Client: What is the target, and where does the binder sit?

Consultant: It is a BFN domain-containing protein from Bacillota, possibly just one domain of it. The site spans a helix, neighbouring strands and nearby loops. All structures and outcomes here are computed predictions, with no assay behind them.

Client: This is the target sequence: MIEMYVLNVAFFQEGGGFAVLLCDKNNKMVLPIFIGPLEAQSIALALEKQQLPRPITHDLMVNIFQKFGISIQKVVITDIKDGTYYAELYLKDYNNVISVIDSRPSDAIALALRTNSPIYMAPKLIEFTYKYEELIPQ

This is the starting design, a 74-residue minibinder: NEEEIREEIKKLVYEVADELGADIYSEEFLYFVTFVAVNDFLRNGYDKLDEKTREKTKEFIRDALEAGKKYKYQ

How do they meet?

Consultant: The binder's second helix lies against the target's helical stretch from Pro37 to Glu48 and reaches strand residues Asn8, Val9, Phe11 and Phe18. Its third helix meets the target's Phe11, Gln13 and Pro37. Every mutation is in the binder, and each mutant is compared with the reference, the best design so far.

Client: Would tyrosine 31 to histidine, with aspartate 47 to lysine, be a gain or a loss for binding?

Consultant: Neither, as predicted, so the reference stands. On the second helix, His31 keeps tyrosine's hydrogen bond to the target's Glu48 and adds one to Gln50. Either polar ring seems to suit this spot. Position 47, in a loop, has no lasting target contact either way.

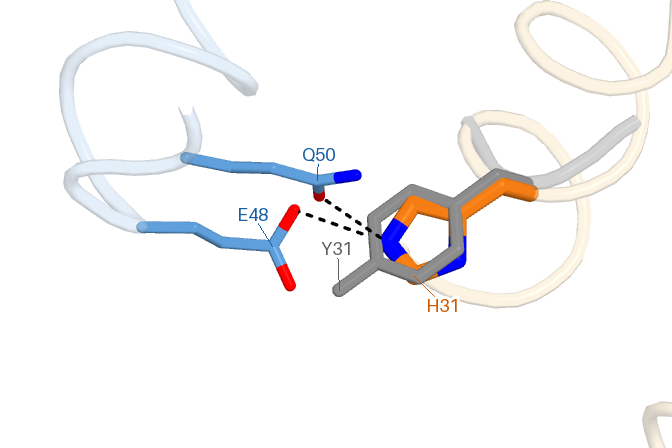
Tyrosine 31 to histidine beside the target's Glu48 and Gln50, with the old side chain gray, the new one orange and target residues blue. Here and below, any dashes link polar atoms that lie close in one sampled model; a bond that most other predictions lack is treated as absent in the text.

Client: Could phenylalanine 32 to serine weaken the interaction?

Consultant: Yes, it likely weakens it greatly. Phe32, on the second helix, nestles among the target's Val9, Phe18, Ala40, Gln41 and Ala44. The mutant has no reliable bound arrangement, presumably because small, polar serine covers this largely nonpolar patch poorly.

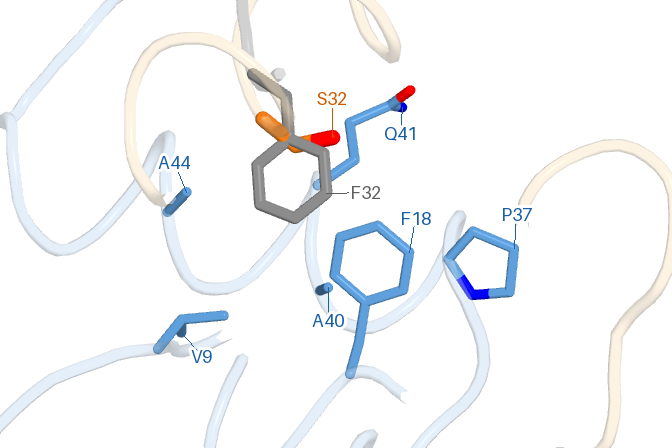
Phenylalanine 32 to serine among the target's Val9, Phe18, Pro37, Ala40, Gln41 and Ala44.

Client: Up, down or flat: binding after phenylalanine 60 to arginine?

Consultant: Far down, by prediction. Phe60, on the third helix, rests against the target's Phe11 and Gln13. With arginine, the binder cannot be placed confidently. A flexible, charged chain is probably a poor substitute for a ring against Phe11.

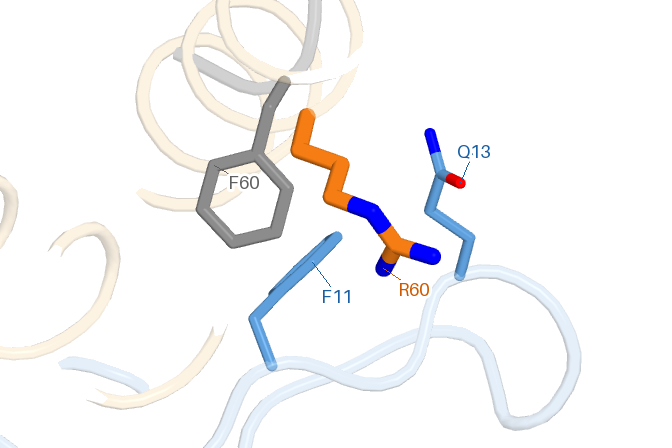
Phenylalanine 60 to arginine near the target's Phe11 and Gln13.

Client: Is phenylalanine 35 to valine, with alanine 64 to tryptophan, a gain or a loss?

Consultant: A large predicted loss. Phe35, on the second helix, lies against the target's Ala44 and Glu48, while Ala64, on the third, touches its Phe11. No dependable pose emerges. Valine may leave a gap, or tryptophan may crowd a tight spot; the effects can't be separated.

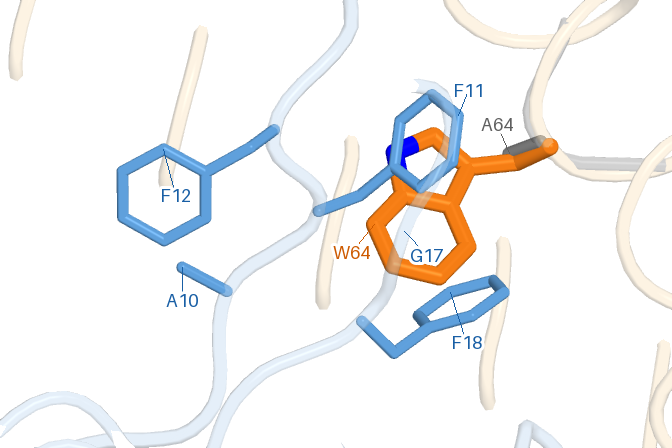
Alanine 64 to tryptophan, overlaid on the reference pose, with the target's Ala10, Phe11, Phe12, Gly17 and Phe18.

Client: Could phenylalanine 60 to valine weaken binding?

Consultant: Yes, the prediction is much weaker. The ring that meets the target's Phe11 and Gln13 is gone, and the placement is again uncertain. Valine is nonpolar, so this position seems to need size and shape as well as hydrophobicity.

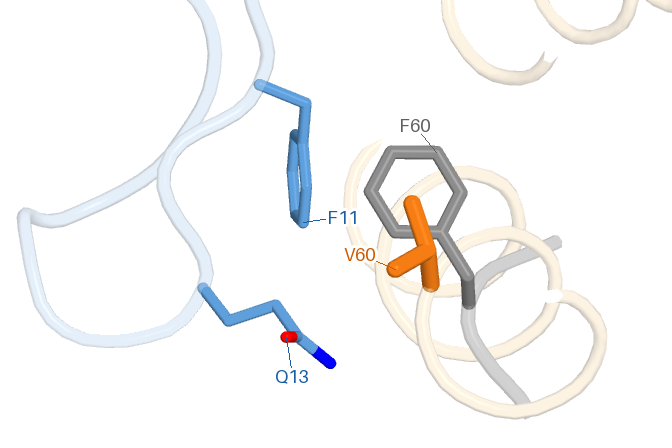
Phenylalanine 60 to valine beside the target's Phe11 and Gln13.

Client: Does binding go up, down or stay flat with asparagine 39 to isoleucine?

Consultant: Down, in the prediction. Asn39, on the second helix, hydrogen-bonds to the target's Asn8, whereas isoleucine only leans on it. The binder's Tyr31 also loses its bond to the target's Glu48. New packing against the target's Gln50 and Val9 apparently doesn't repay those losses.

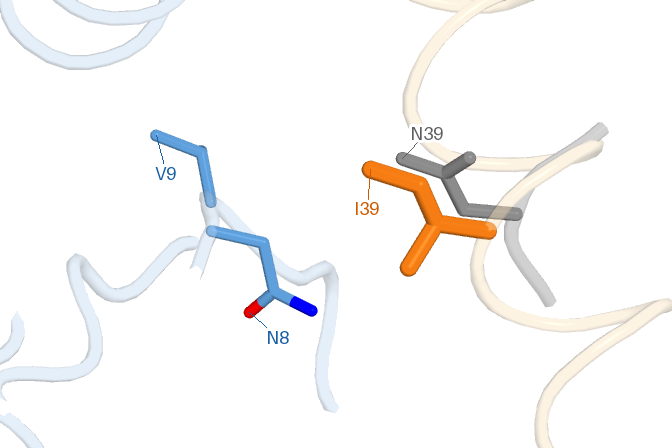
Asparagine 39 to isoleucine with the target's Asn8 and Val9.

Client: Would aspartate 63 to glutamate be a gain or a loss?

Consultant: Neither; computed binding is similar, and the reference stays. On the third helix, both acids touch the target's Phe11 and Gln13, but the longer glutamate drops the hydrogen bond to Gln13. That bond looks dispensable here.

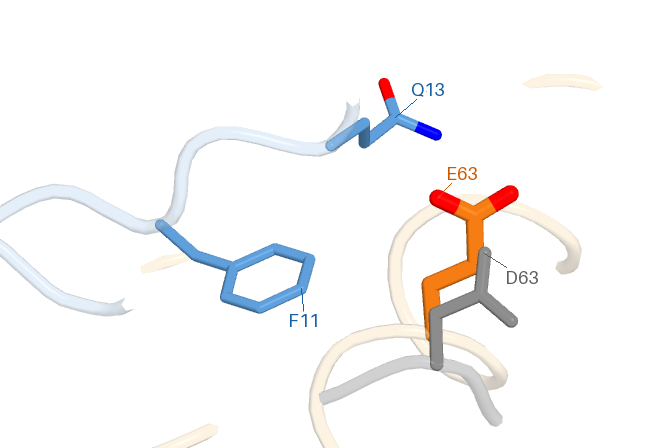
Aspartate 63 to glutamate next to the target's Phe11 and Gln13.

Client: Could glycine 68 to isoleucine weaken the interaction?

Consultant: Unlikely; it is predicted to strengthen it, and this mutant becomes the reference. Gly68, on the third helix, only grazes the target's Phe18 and Pro37. Isoleucine presses against both, probably filling a nonpolar gap. The binder also gains a salt bridge from its Arg6 to the target's Glu48, a backbone hydrogen bond between its Glu28 and the target's Gln41, and packing of its Phe29 on the target's Leu38. Its Asp63 stops packing on the target's Gln13.

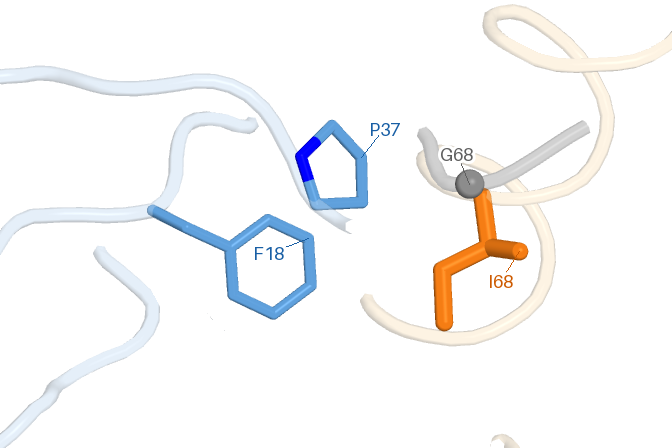
Glycine 68 to isoleucine with the target's Phe18 and Pro37.

Client: Up, down or flat after glutamate 28 to lysine and phenylalanine 60 to arginine?

Consultant: Sharply down, as modelled. Glu28, on the second helix, has that backbone bond and touches the target's Leu52, while Phe60 covers its Phe11. The mutant finds no convincing pose. Arg60 alone is damaging in the starting design, so this says little about lysine.

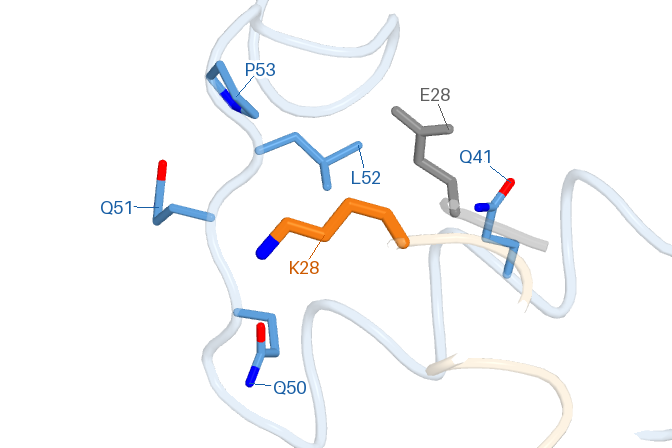
Glutamate 28 to lysine near the target's Gln41, Gln50, Gln51, Leu52 and Pro53.

Client: Would phenylalanine 29 to glycine, with phenylalanine 32 to alanine, be a gain or a loss?

Consultant: A predicted loss. Phe29, on the second helix, covers the target's Pro37, Leu38 and Gln41; glycine holds none of them. Of the target patch under Phe32, alanine retains only Gln41. Neighbouring contacts rearrange, but losing both rings probably leaves too much nonpolar surface uncovered.

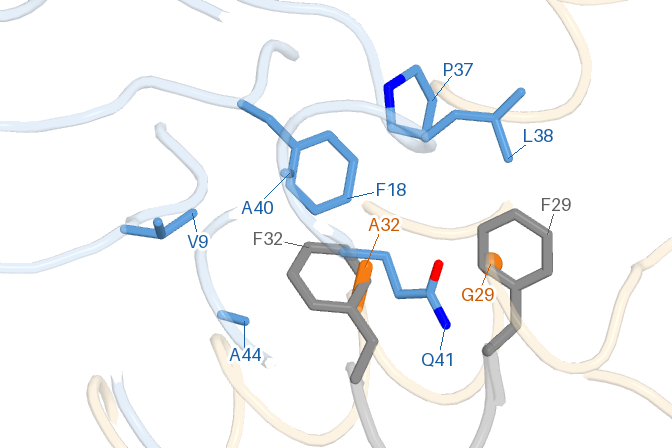
Phenylalanine 32 to alanine and phenylalanine 29 to glycine with the target's Val9, Phe18, Pro37, Leu38, Ala40, Gln41 and Ala44.

Client: Could valine 36 to alanine weaken binding?

Consultant: Yes, it likely weakens it a great deal. Val36, on the second helix, sits against the target's Val9, and alanine makes no persistent contact. The binder's Phe35 picks up Val9, but valine's branched bulk seems important for seating the helix on the strand.

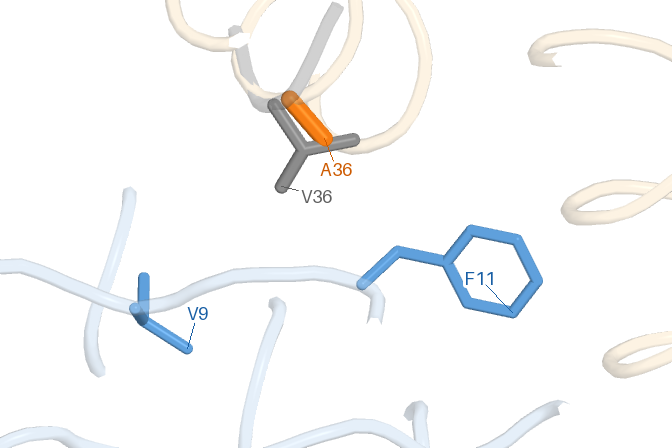
Valine 36 to alanine beside the target's Val9 and Phe11.

Client: Which way does binding move with phenylalanine 29 to lysine and phenylalanine 32 to methionine?

Consultant: Far down, by prediction. Lys29 merely brushes the target's Leu38 and Gln41 and leaves its Pro37. Met32 keeps the target's Phe18, Ala40 and Gln41, trading Val9 and Ala44 for Pro37. Charge at 29 may suit this surface poorly, but the contacts don't explain why the drop exceeds that of the glycine and alanine pair.

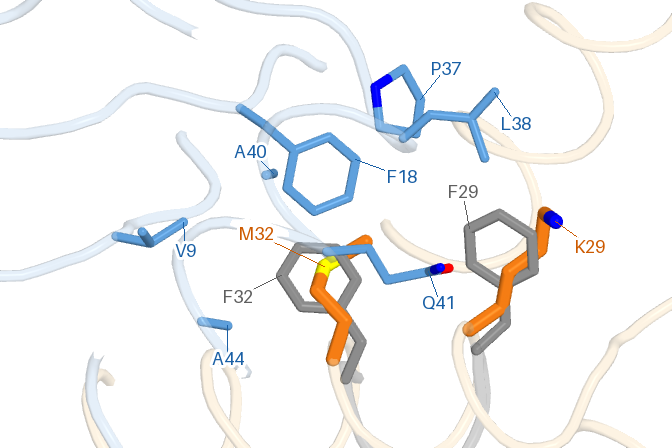
Phenylalanine 32 to methionine and phenylalanine 29 to lysine with the target's Val9, Phe18, Pro37, Leu38, Ala40, Gln41 and Ala44.

Client: Is phenylalanine 29 to leucine, with alanine 67 to methionine, a gain or a loss?

Consultant: A predicted gain, and both mutations pass into the reference. Leu29 keeps only the target's Gln41. On the third helix, Ala67 touches just the target's Phe11, whereas methionine also reaches Gly17 and Phe18. The binder's Tyr71 gains a hydrogen bond to the target's Glu39, though the Arg6 salt bridge goes. Methionine's nonpolar reach is a plausible cause, but neither mutation appears alone.

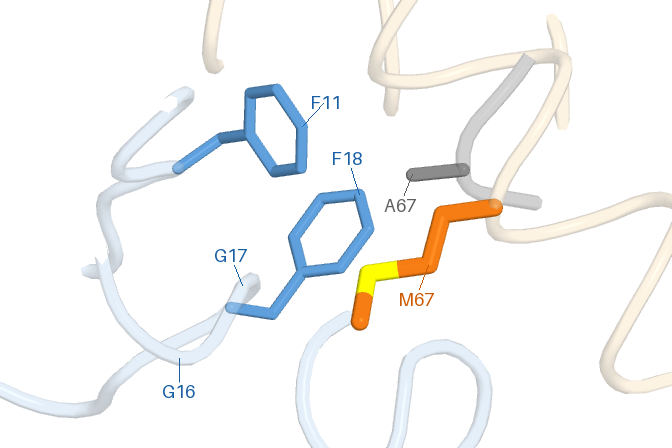
Alanine 67 to methionine with the target's Phe11, Gly16, Gly17 and Phe18.

Client: Could asparagine 39 to methionine, with glutamate 59 to lysine, weaken the interaction?

Consultant: Yes, a large weakening is expected. Met39 cannot reproduce the hydrogen bond to the target's Asn8 and hardly reaches it. Position 59, on the third helix, only skims the target's Gln13 either way. As with Ile39, the bond from the binder's Tyr31 to the target's Glu48 disappears, suggesting Asn39 matters, though the charge reversal may contribute.

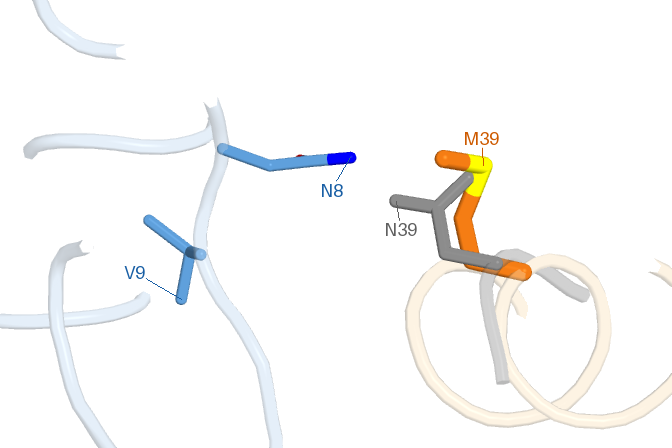
Asparagine 39 to methionine near the target's Asn8 and Val9.

Client: Up, down or flat after leucine 29 to arginine?

Consultant: Down, as computed. Leucine rests on the target's Gln41, while arginine makes only glancing contact with it and Leu38. The hydrogen bonds of the binder's Glu28 and Tyr71 also go. As the lysine mutant hints, a long, charged chain seems to sit poorly here.

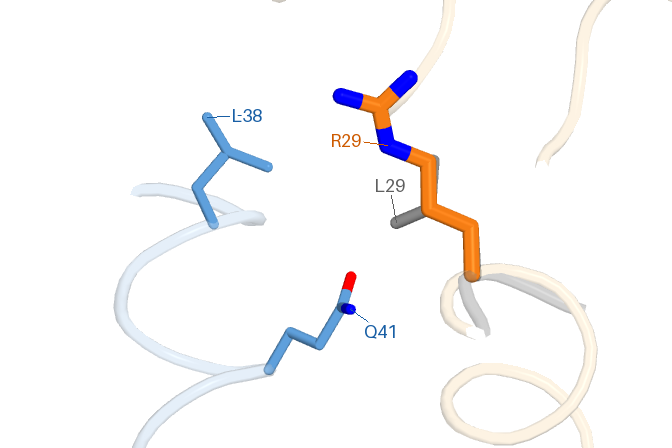
Leucine 29 to arginine beside the target's Leu38 and Gln41.

Client: Would glutamate 28 to glycine, with phenylalanine 32 to leucine, be a gain or a loss?

Consultant: A predicted gain, and the reference takes both. Gly28 largely lets go of the target's Gln41 and Leu52. Leu32 keeps the target's Phe18, Ala40 and Gln41, swapping Val9 and Ala44 for Pro37. The binder's Leu29 now covers the target's Pro37 and Leu38, and the Arg6 salt bridge returns, while Tyr71 loses its hydrogen bond. The helix may settle better, but neither mutation can take sole credit. Met32 touches the same residues in a much poorer mutant, so those contacts alone don't explain it.

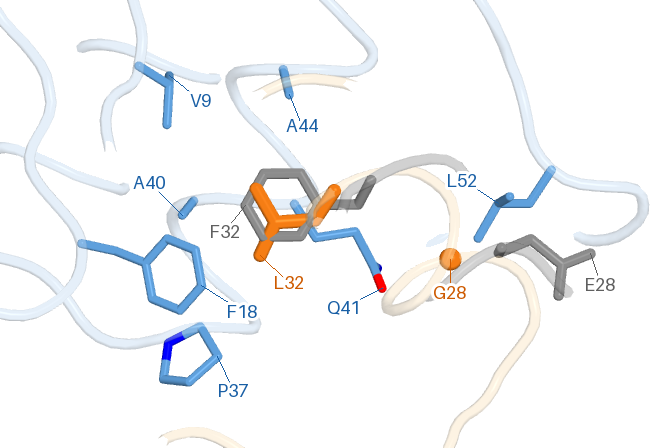
Phenylalanine 32 to leucine and glutamate 28 to glycine with the target's Val9, Phe18, Pro37, Ala40, Gln41, Ala44 and Leu52.

Client: Could phenylalanine 60 to leucine, with alanine 64 to aspartate, weaken binding?

Consultant: Yes, it likely weakens it severely. Leu60 has no lasting hold on the target's Phe11 or Gln13. Asp64 puts a charge against the target's Phe11 and Phe18, which is probably costly to bury. The binder's Val36 and Asp63 also lose the target's Phe11. Either mutation could be responsible.

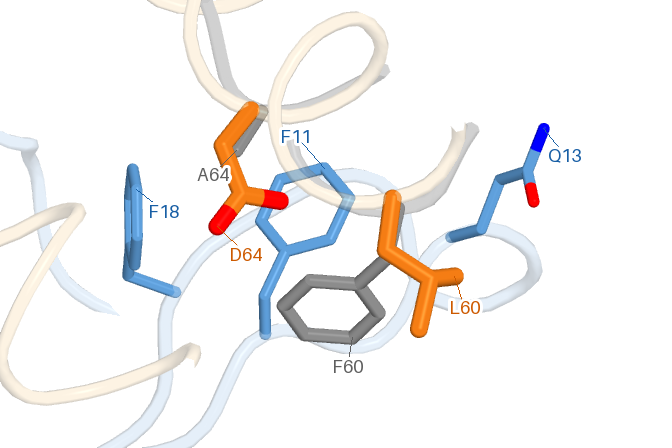
Alanine 64 to aspartate and phenylalanine 60 to leucine with the target's Phe11, Gln13 and Phe18.

Client: Is binding up, down or flat with leucine 32 to glutamine and valine 36 to tryptophan?

Consultant: Far down, in the prediction. Leu32 and Val36 share the target's Phe18, and Val36 also lies along its Val9, Ala10 and Phe11. The mutant has no trustworthy placement. Glutamine may be too polar for this patch, tryptophan too bulky, or both.

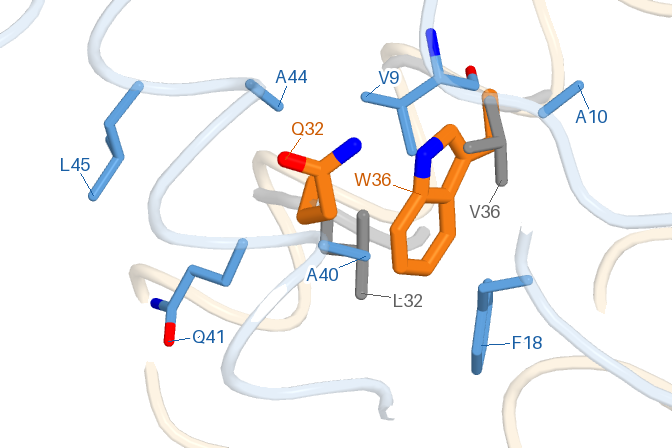
Valine 36 to tryptophan and leucine 32 to glutamine with the target's Val9, Ala10, Phe18, Ala40, Gln41, Ala44 and Leu45.

Client: Would tyrosine 31 to leucine, with aspartate 63 to leucine, be a gain or a loss?

Consultant: A predicted loss. Tyr31 lies on the target's Ala44, Leu45 and Gln50 and hydrogen-bonds to Glu48; leucine loses the bond and scarcely touches the surface. Leu63 packs against the target's Phe11 and Gln13 without aspartate's hydrogen bond. Since Glu63 forgoes that bond harmlessly, position 31 is the likelier cause, though it isn't isolated.

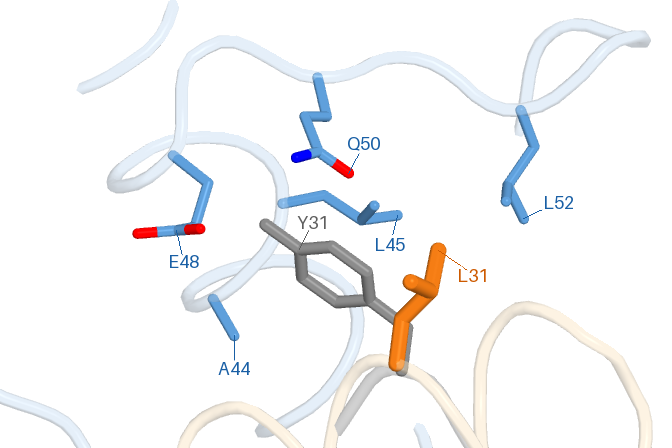
Tyrosine 31 to leucine with the target's Ala44, Leu45, Glu48, Gln50 and Leu52.

Client: Which design is best overall?

Consultant: The one carrying Gly28, Leu29, Leu32, Met67 and Ile68. Its predicted binding is far better than the starting design's, with a confidently modelled interface. Its sequence is: NEEEIREEIKKLVYEVADELGADIYSEGLLYLVTFVAVNDFLRNGYDKLDEKTREKTKEFIRDALEMIKKYKYQ

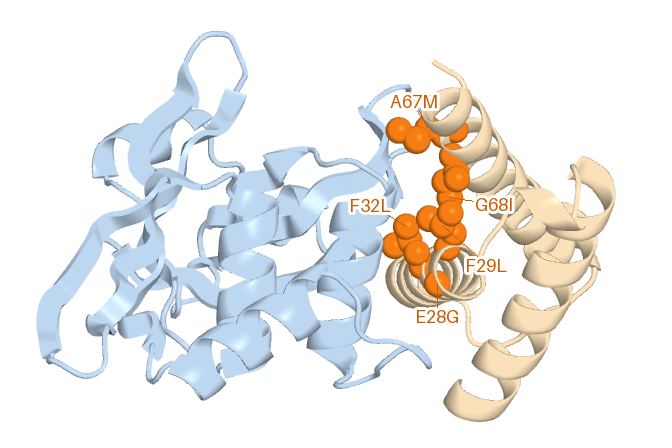
The whole final complex, with the target pale blue, the binder pale orange and side chains that differ from the start as orange spheres.

Client: So what does this target want from a binder?

Consultant: The predictions favor well-fitted nonpolar side chains over the target's Val9, Phe11, Phe18 and Pro37. On the binder, that means leucine at 29, leucine or phenylalanine at 32, valine at 36, phenylalanine at 60 and isoleucine at 68. Phe35, a small Ala64 and a far-reaching Met67 fit too, though their evidence comes only from paired mutations.

Around that core, they favor Asn39 bonding to the target's Asn8, and a polar ring at binder position 31 bonding to the target's Glu48. Binder position 63 accepts either acid. They disfavor shrinking 36, replacing Phe60, making 32 tiny or polar, putting positive charge at 29 and making 39 nonpolar. More tentatively, they argue against tryptophan at 36 or 64 and a buried charge at 64.